Designing a nanobody against urease subunit gamma

The surface this nanobody covers on urease subunit gamma is mostly helical, with a few loop residues alongside. It mixes leucine, alanine and phenylalanine with several glutamates, offering both oily patches and hydrogen-bond acceptors.

The target sequence: MELTPREKDKLLLFTAALVAERRLARGLKLNYPESVALISAFIMEGARDGKSVASLMEEGRHVLTREQVMEGVPEMIPDIQVEATFPDGSKLVTVHNPII

The starting nanobody: EVQLLESGGGLVQPGGSLRLSCAASGRTGGTAIMGWFRQAPGKGREFVATIFWSGIFTYYGDSVKGRFTISRDNSKNTAYLQMNSLRAEDTAVYYCAAARHYTAGYYEEEEYDYWGQGTQVTVSS

Here is the predicted structure of the unmutated complex.
Amino acid sequence: MELTPREKDKLLLFTAALVAERRLARGLKLNYPESVALISAFIMEGARDGKSVASLMEEGRHVLTREQVMEGVPEMIPDIQVEATFPDGSKLVTVHNPII
Amino acid sequence: EVQLLESGGGLVQPGGSLRLSCAASGRTGGTAIMGWFRQAPGKGREFVATIFWSGIFTYYGDSVKGRFTISRDNSKNTAYLQMNSLRAEDTAVYYCAAARHYTAGYYEEEEYDYWGQGTQVTVSS
Repeated sequence: MELTPREKDKLLLFTAALVAERRLARGLKLNYPESVALISAFIMEGARDGKSVASLMEEGRHVLTREQVMEGVPEMIPDIQVEATFPDGSKLVTVHNPII
Repeated sequence: EVQLLESGGGLVQPGGSLRLSCAASGRTGGTAIMGWFRQAPGKGREFVATIFWSGIFTYYGDSVKGRFTISRDNSKNTAYLQMNSLRAEDTAVYYCAAARHYTAGYYEEEEYDYWGQGTQVTVSS
């Protein structure tokens, strides 16, 4: 069975998010791709769990702190946009300034 | 603000099992890690177990490794502690805890932002 390109992208995203989570448990700071992957996975999984867009936009700003990422990373991510699957359909979720 | 509500405590014989639940309500996306601590009479809080948001990475205190299993169900915003092969020294008030941010200090009670009221577990013949 072959995965669609969209399914492959989601697997890569979730794999990167797991790597990021493992590195945080080791006390390592995340780089730009790791930070984006973890926050994006959080949004996508929350949507599948039925959380509202408004809730995810707020909660996405509390996944990572500045101390948990490499210098300059917060400024590299002014926003994160994710098309996420909710129980009632696909919606765009935008989290502004996700690393405060 | 996240509210944590523990359940499942009680009286059990040595060698028995209990399953604790911790339901999170309120702003539930603020639980990057969830865990359990316990406090026996006259002692400080002891780290029991923690689980990260993904559900994949779990960590245990040495006294409970191999007997306790932590899990979580993010669709229900709930963490579980399955306690097997219970011993008298496991008697304590068990507290659920949660933190908004990840930390490598997951075994330190000071790293947790939210706490439940505690549930009593008594292991006695």

Every structure and binding effect described here is predicted by computation, and none is measured. Residues are numbered sequentially along each chain, not by an antibody scheme.

At the outset, the binder's CDR2 and CDR3 loops meet around the target's Glu21, and CDR3 also reaches the target's His62, Thr65 and Gln68. Each mutant changes the binder and is compared with the baseline, the best design so far.

What does Ala104→Val do in CDR3? It brings a large predicted loss. The alanine only grazes the target from Leu24 to Gly27, and with valine the binder has no reliable placement. A branched side chain may be too bulky where this target helix ends.

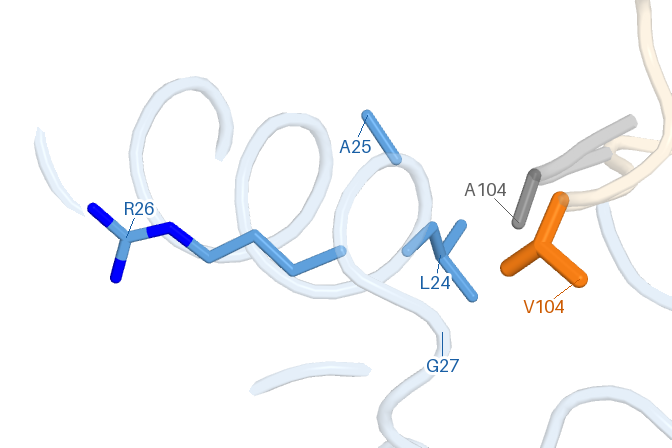
Ala104→Val beside target Leu24 to Gly27, with the old side chain in gray, the new one in orange and target residues in blue. These views use one predicted model apiece and draw its polar contacts as dashes; the text counts only contacts that most of the models share.

How about Ser54→Ala/Tyr59→Phe, which removes two hydroxyls from CDR2? Computed binding goes down sharply. Ser54 hydrogen-bonds to the target's Glu21 through both backbone and side chain, while Tyr59 merely brushes target Ala25. The mutant gives no dependable complex to inspect. Losing the serine's hydroxyl is a plausible cause, but the two changes are not separated.

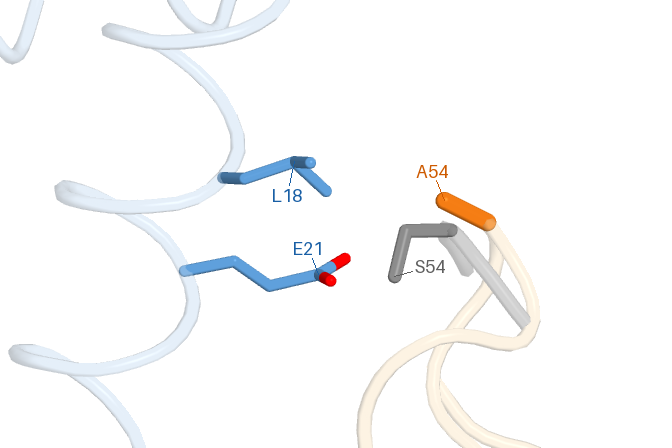
Ser54→Ala near target Leu18 and Glu21, with the mutant laid onto the baseline's pose.

What would you expect from Tyr59→Thr/Thr103→Ala, in CDR2 and CDR3? The modelled interaction gets much weaker. Both original residues are peripheral, Tyr59 at target Ala25 and Thr103 at target Leu24 and Gln68, yet the mutant's position becomes uncertain. Such light contacts do not explain the loss.

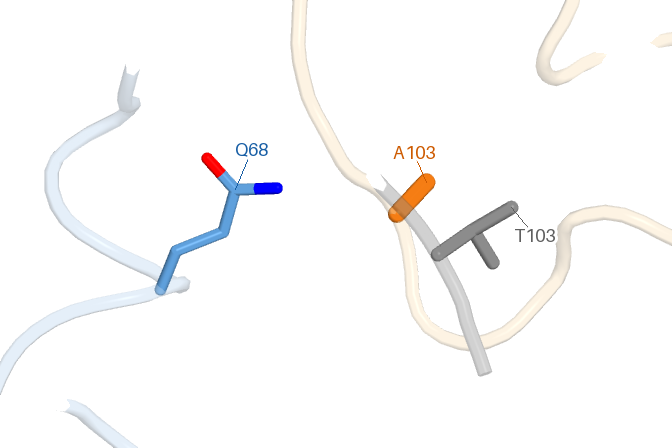
Thr103→Ala beside target Gln68.

And Thr103→Arg on its own? This is also a large predicted loss, with no trustworthy binding arrangement. Threonine hardly meets the target, so perhaps its compact, branched side chain helps shape CDR3 in a way that long, charged arginine cannot.

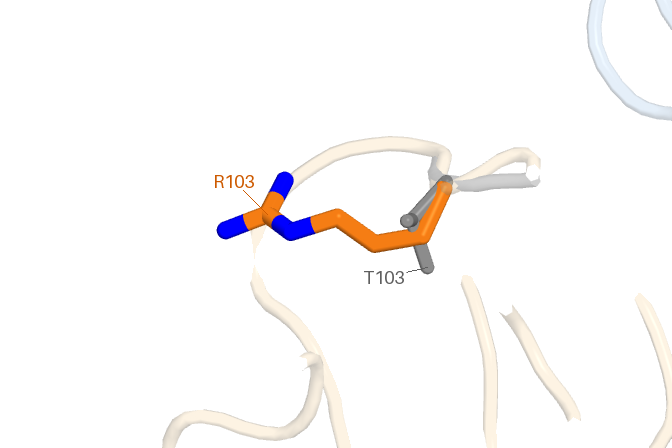
Thr103→Arg, with no target residue near enough to draw.

Over in CDR1, does Arg27→Gln make a difference? Computed binding stays about level, and the baseline is kept. Arginine and glutamine both just skim the target's Glu59, suggesting that the positive charge contributes little in this design.

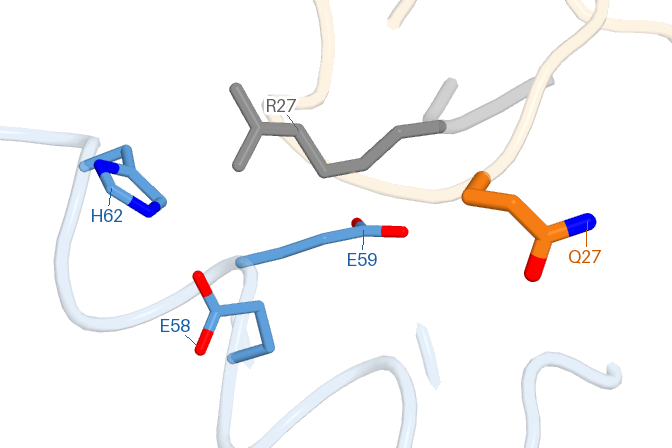
Arg27→Gln with target Glu58, Glu59 and His62.

What happens with Trp53→Lys in CDR2? Computed binding falls steeply. The tryptophan lies against target Ala41, Phe42 and Glu45, and its backbone hydrogen-bonds to target Glu21. With lysine, no convincing complex emerges. A positive charge might seem suited to those glutamates, but a thin, flexible chain probably cannot replace the broad ring.

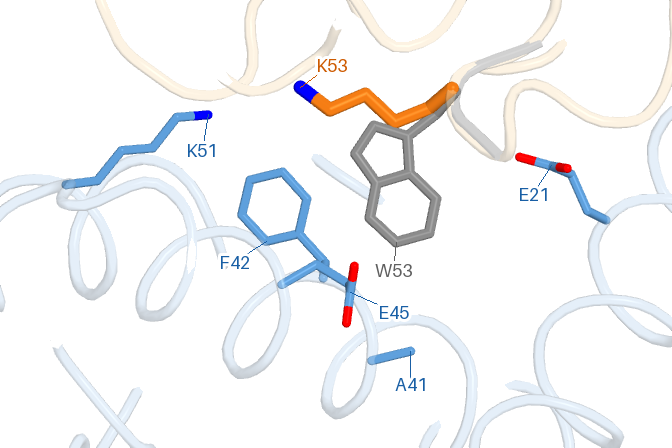
Trp53→Lys laid onto the baseline's pose, near target Glu21, Ala41, Phe42 and Glu45.

How does Tyr102→Arg fare in CDR3? The predicted loss is large. Tyr102 hydrogen-bonds to target Glu21, rests against that residue and target Leu24 and Leu38, and makes a backbone hydrogen bond to target Gln68. The mutant cannot be placed with confidence. Arginine could pair with a glutamate, but it likely suits the leucines poorly.

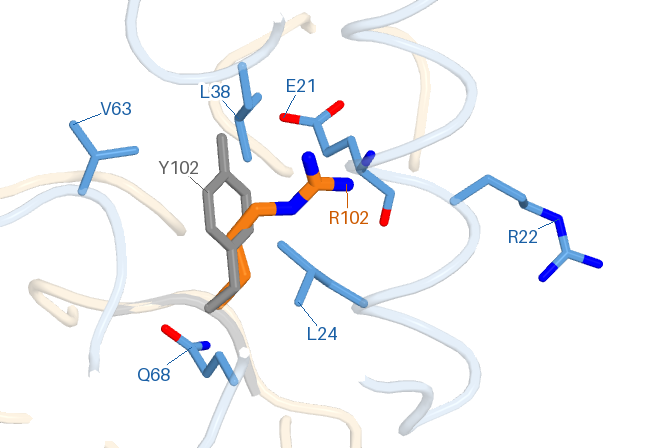
Tyr102→Arg laid onto the baseline's pose, among target Glu21, Leu24, Leu38 and Gln68.

What comes of Ser54→Thr/Ile56→Ser in CDR2? The modelled interaction is essentially unchanged, so neither change is adopted. Threonine keeps both hydrogen bonds to target Glu21 and adds packing against target Phe14, Leu18 and Glu21. Binder position 56 only grazes target Leu18 either way. This fits a need for a hydroxyl at 54, although the two changes could be offsetting each other.

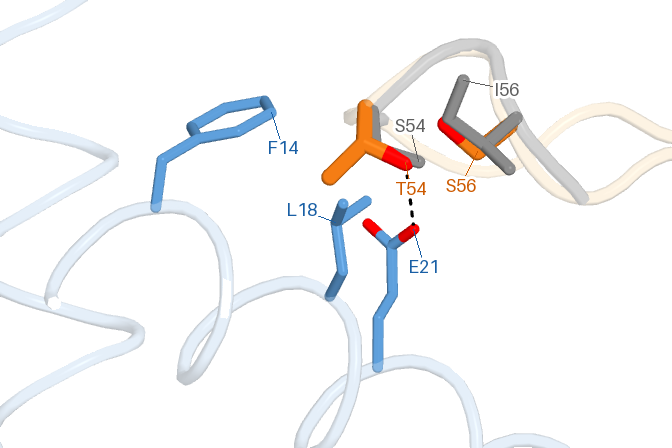
Ser54→Thr/Ile56→Ser beside target Phe14, Leu18 and Glu21.

What about Gly30→Arg/Ala104→Ser, in CDR1 and CDR3? Computed binding goes up, and this mutant becomes the baseline. Where glycine has no lasting contact, Arg30 forms a salt bridge with target Glu58 and both hydrogen-bonds to and leans on target His62. Ser104 skims the same residues as the alanine. The arginine's reach and charge offer the likelier explanation, though neither change is tested alone.

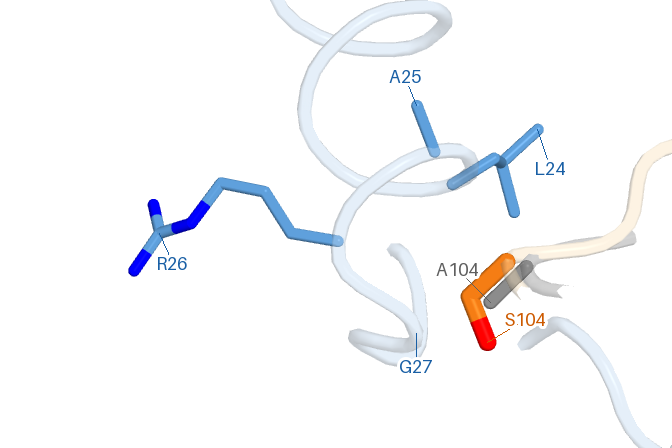
Ala104→Ser beside target Leu24, Ala25, Arg26 and Gly27.

From here, where does Tyr102→Phe/Ser104→Ala lead? It leads to a large predicted loss and no well-defined complex. Phenylalanine keeps the ring but lacks the hydroxyl that can bond to target Glu21. Since the starting design accommodates alanine at 104, suspicion falls on that missing hydroxyl, without the pair proving it.

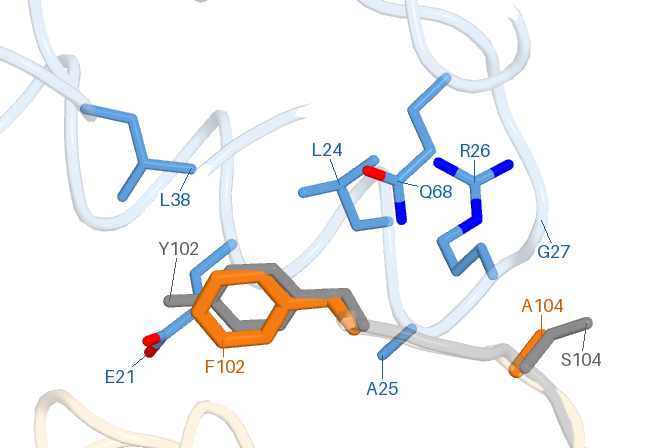
Tyr102→Phe/Ser104→Ala laid onto the baseline's pose, near target Glu21, Leu24, Ala25 and Leu38.

What if the pair is Phe52→Tyr/Ser104→Ala? The modelled interaction becomes far weaker. In CDR2, tyrosine sits against target Glu21 and Ala25 just as phenylalanine does, and position 104 stays marginal. Elsewhere, the binder's Arg30 gives up target Glu58 and His62 for Phe42, and its Tyr59 settles against target Ala25. The lost polar contacts may account for the drop, but which change displaces them is unclear.

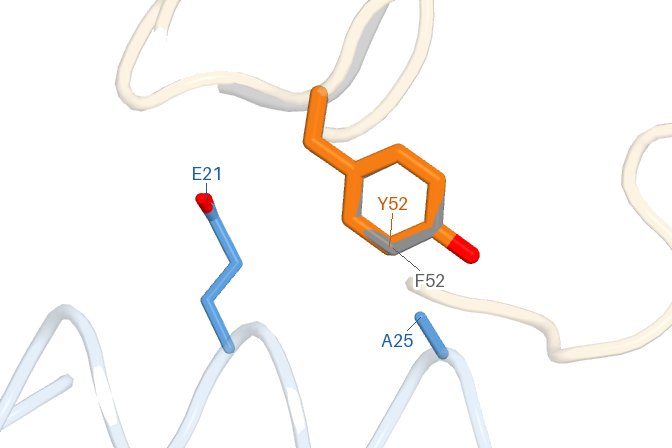
Phe52→Tyr beside target Glu21 and Ala25.

How does the binder respond to Ser54→Asn/Tyr102→Trp? Computed binding goes down a long way. Both original side chains hydrogen-bond to target Glu21, and the mutant finds no reliable position. The replacements can also donate hydrogen bonds, but both are larger, so size and geometry probably matter at one or both sites.

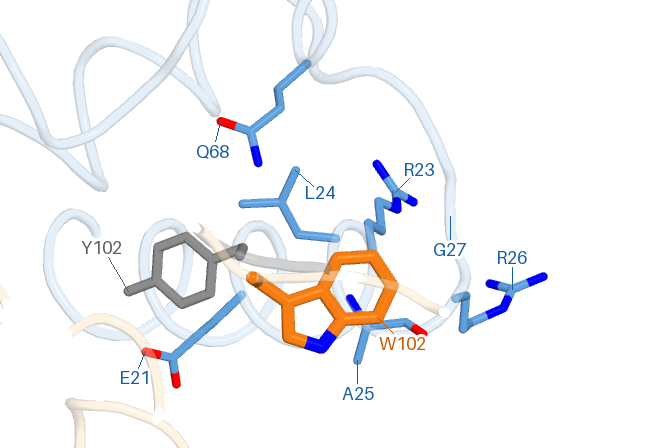
Tyr102→Trp laid onto the baseline's pose, near target Glu21, Leu24, Ala25 and Gln68.

Back in CDR1, what does Thr28→Ala/Arg30→Lys bring? It brings a large predicted loss. Position 28 loses its faint touch on target Lys51 and Glu59. Lys30 lies against target Lys51, with none of the arginine's links to target Glu58 and His62. New packing by the binder's Tyr59 and Tyr102, on target Ala25 and Val63 respectively, does not compensate. Charge alone may not replace arginine's forked hydrogen-bonding tip, though the change at 28 could contribute.

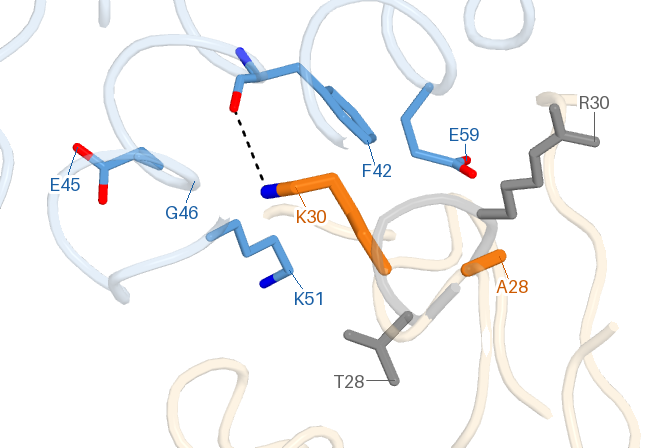
Thr28→Ala/Arg30→Lys near target Phe42, Glu45, Lys51 and Glu59, with the baseline laid onto the mutant's pose.

What follows from Phe57→Val in CDR2? The modelled interaction gets stronger, and valine joins the baseline. Phenylalanine contacts target Leu18, Glu21 and Arg22; valine keeps only Arg22, while the binder's Tyr59 now rests on target Ala25. A smaller side chain may let the loop seat itself better, so touching more residues need not mean fitting better.

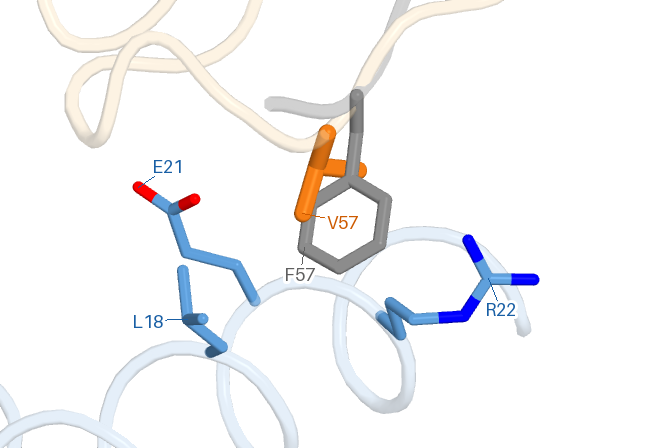
Phe57→Val beside target Leu18, Glu21 and Arg22.

In the same loop, what of Phe52→Gln/Ser54→Gly? Computed binding drops heavily, and the binder's placement is uncertain. The pair removes both the ring that covers target Glu21 and Ala25 and the hydroxyl that bonds to Glu21. Either could be responsible, and glycine may also loosen the loop.

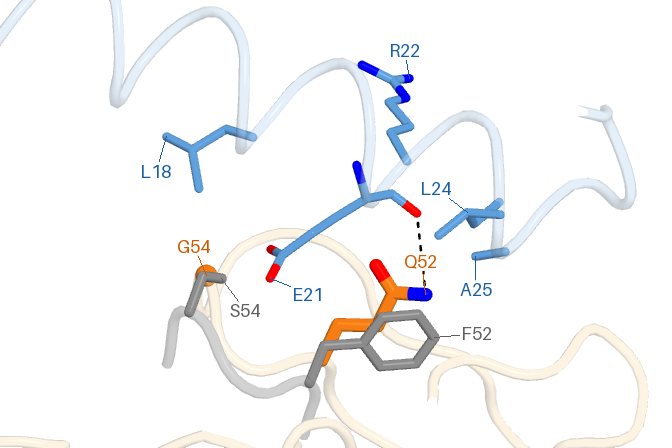
Phe52→Gln/Ser54→Gly near target Leu18, Glu21, Arg22 and Ala25.

What is the effect of Thr31→Ile in CDR1? There is no appreciable predicted gain or loss, and threonine stays. Neither residue holds a steady contact with the target. Next door, the binder's Arg30 shifts its hydrogen bond to the backbone of target His62 and picks up target Phe42 and Val63, while the binder's His101 leaves target Thr65. These rearrangements appear to balance out.

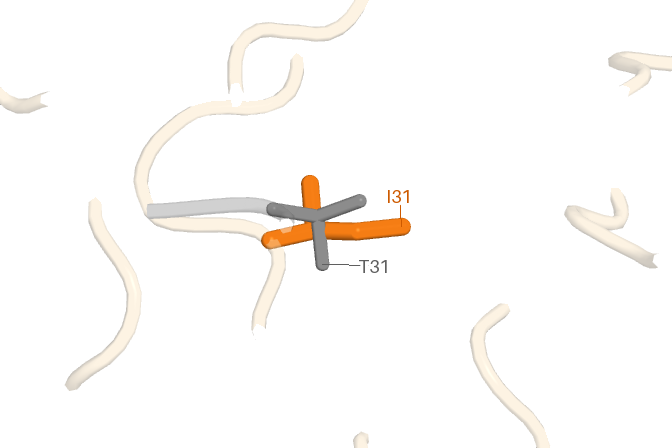
Thr31→Ile, with no target residue close enough to show.

Where does Tyr102→Glu take us in CDR3? The modelled interaction weakens greatly. The backbone hydrogen bond to target Gln68 survives, but the hydrogen bond to target Glu21 and the packing on target Leu24 and Leu38 disappear. The new carboxylate sits against Glu21, so repulsion probably adds to the cost of losing the ring.

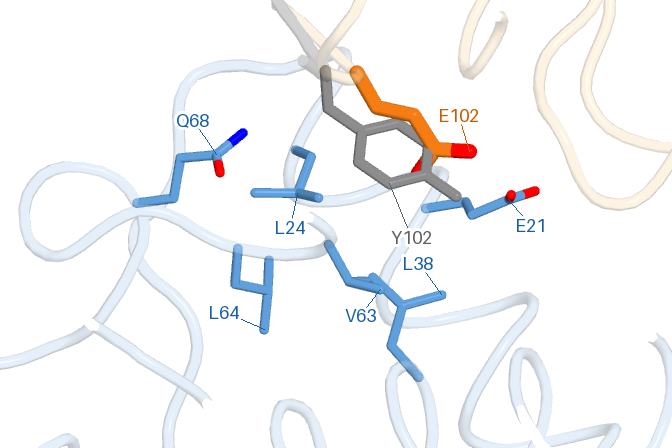
Tyr102→Glu among target Glu21, Leu24, Leu38 and Gln68.

How does Arg30→Asp/Phe52→Met turn out? It gives a large predicted loss. In this baseline Arg30 hydrogen-bonds to and lies against target His62, which the short aspartate scarcely reaches. Methionine retains the phenylalanine's contacts with target Glu21 and Ala25. A negative charge may be unwelcome near the target's glutamates, but losing the rigid ring at 52 could matter too.

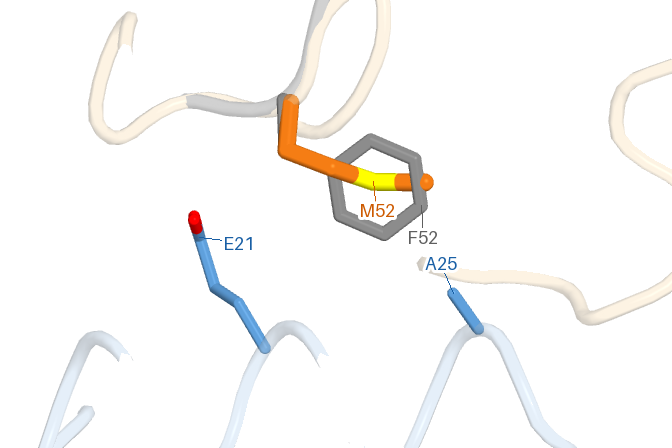
Phe52→Met beside target Glu21 and Ala25.

What does Ala32→Leu/Ile56→Val do, across CDR1 and CDR2? It gives a predicted gain, and both changes are kept. Alanine has no steady contact, whereas Leu32 reaches the hydrophobic Phe42 and Val63 of the target. Val56 rests on target Leu18, as isoleucine does in this baseline, and the binder's His101 loses target Thr65. The leucine's new packing is the most visible explanation, though its effect is not isolated.

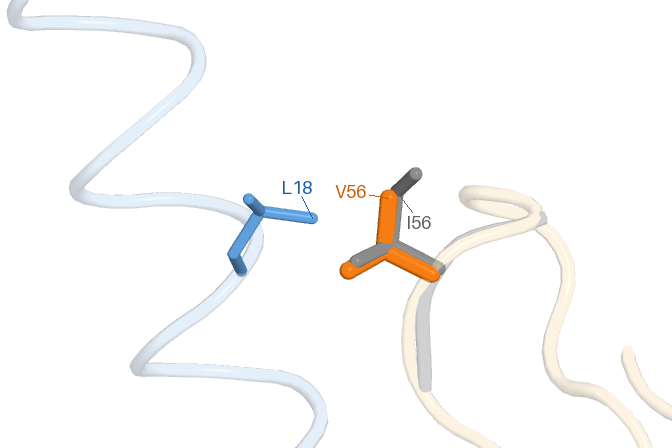
Ile56→Val beside target Leu18.

That mutant is the best design overall: EVQLLESGGGLVQPGGSLRLSCAASGRTGRTLIMGWFRQAPGKGREFVATIFWSGVVTYYGDSVKGRFTISRDNSKNTAYLQMNSLRAEDTAVYYCAAARHYTSGYYEEEEYDYWGQGTQVTVSS

It carries Gly30→Arg/Ala32→Leu/Ile56→Val/Phe57→Val/Ala104→Ser. Its computed binding is far stronger than that of the starting design, and its interface is predicted with confidence. In this model the binder's Arg27 makes the salt bridge to target Glu58, Arg30 is no longer among the main contacts, and framework Ser75 meets target Asp49.

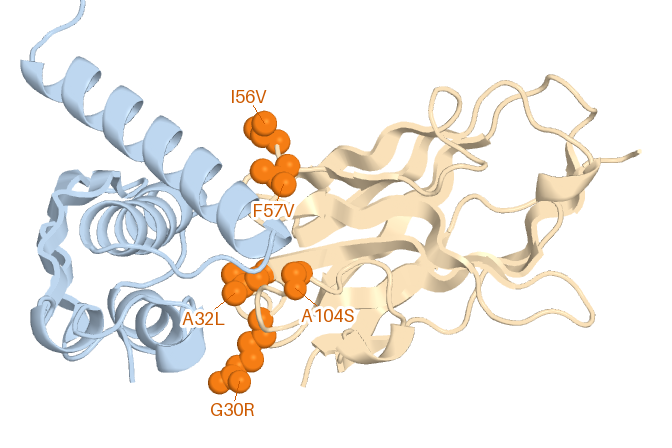
The final complex, with the target in pale blue, the binder in pale orange and side chains that differ from the start as orange spheres.

So what does this target want from a binder? The predictions favor a core built around the target's Glu21: tyrosine at binder position 102, serine or perhaps threonine at 54, phenylalanine at 52, and tryptophan at 53 to cover target Ala41, Phe42 and Glu45. Around that core they favor modest aliphatic side chains, namely valine at 57 and, as a pair, leucine at 32 with valine at 56. They also favor an arginine in CDR1 within reach of target Glu58 and His62, although its exact contacts vary between models.

The predictions argue against charged replacements at binder positions 53 and 102, valine at 104 and arginine at 103. Less directly, from paired changes, they warn against removing the hydroxyls that face target Glu21 or replacing the binder's Phe52 or Arg30. What they favor overall is keeping the aromatic, hydrogen-bonded center intact while adjusting the fit around it.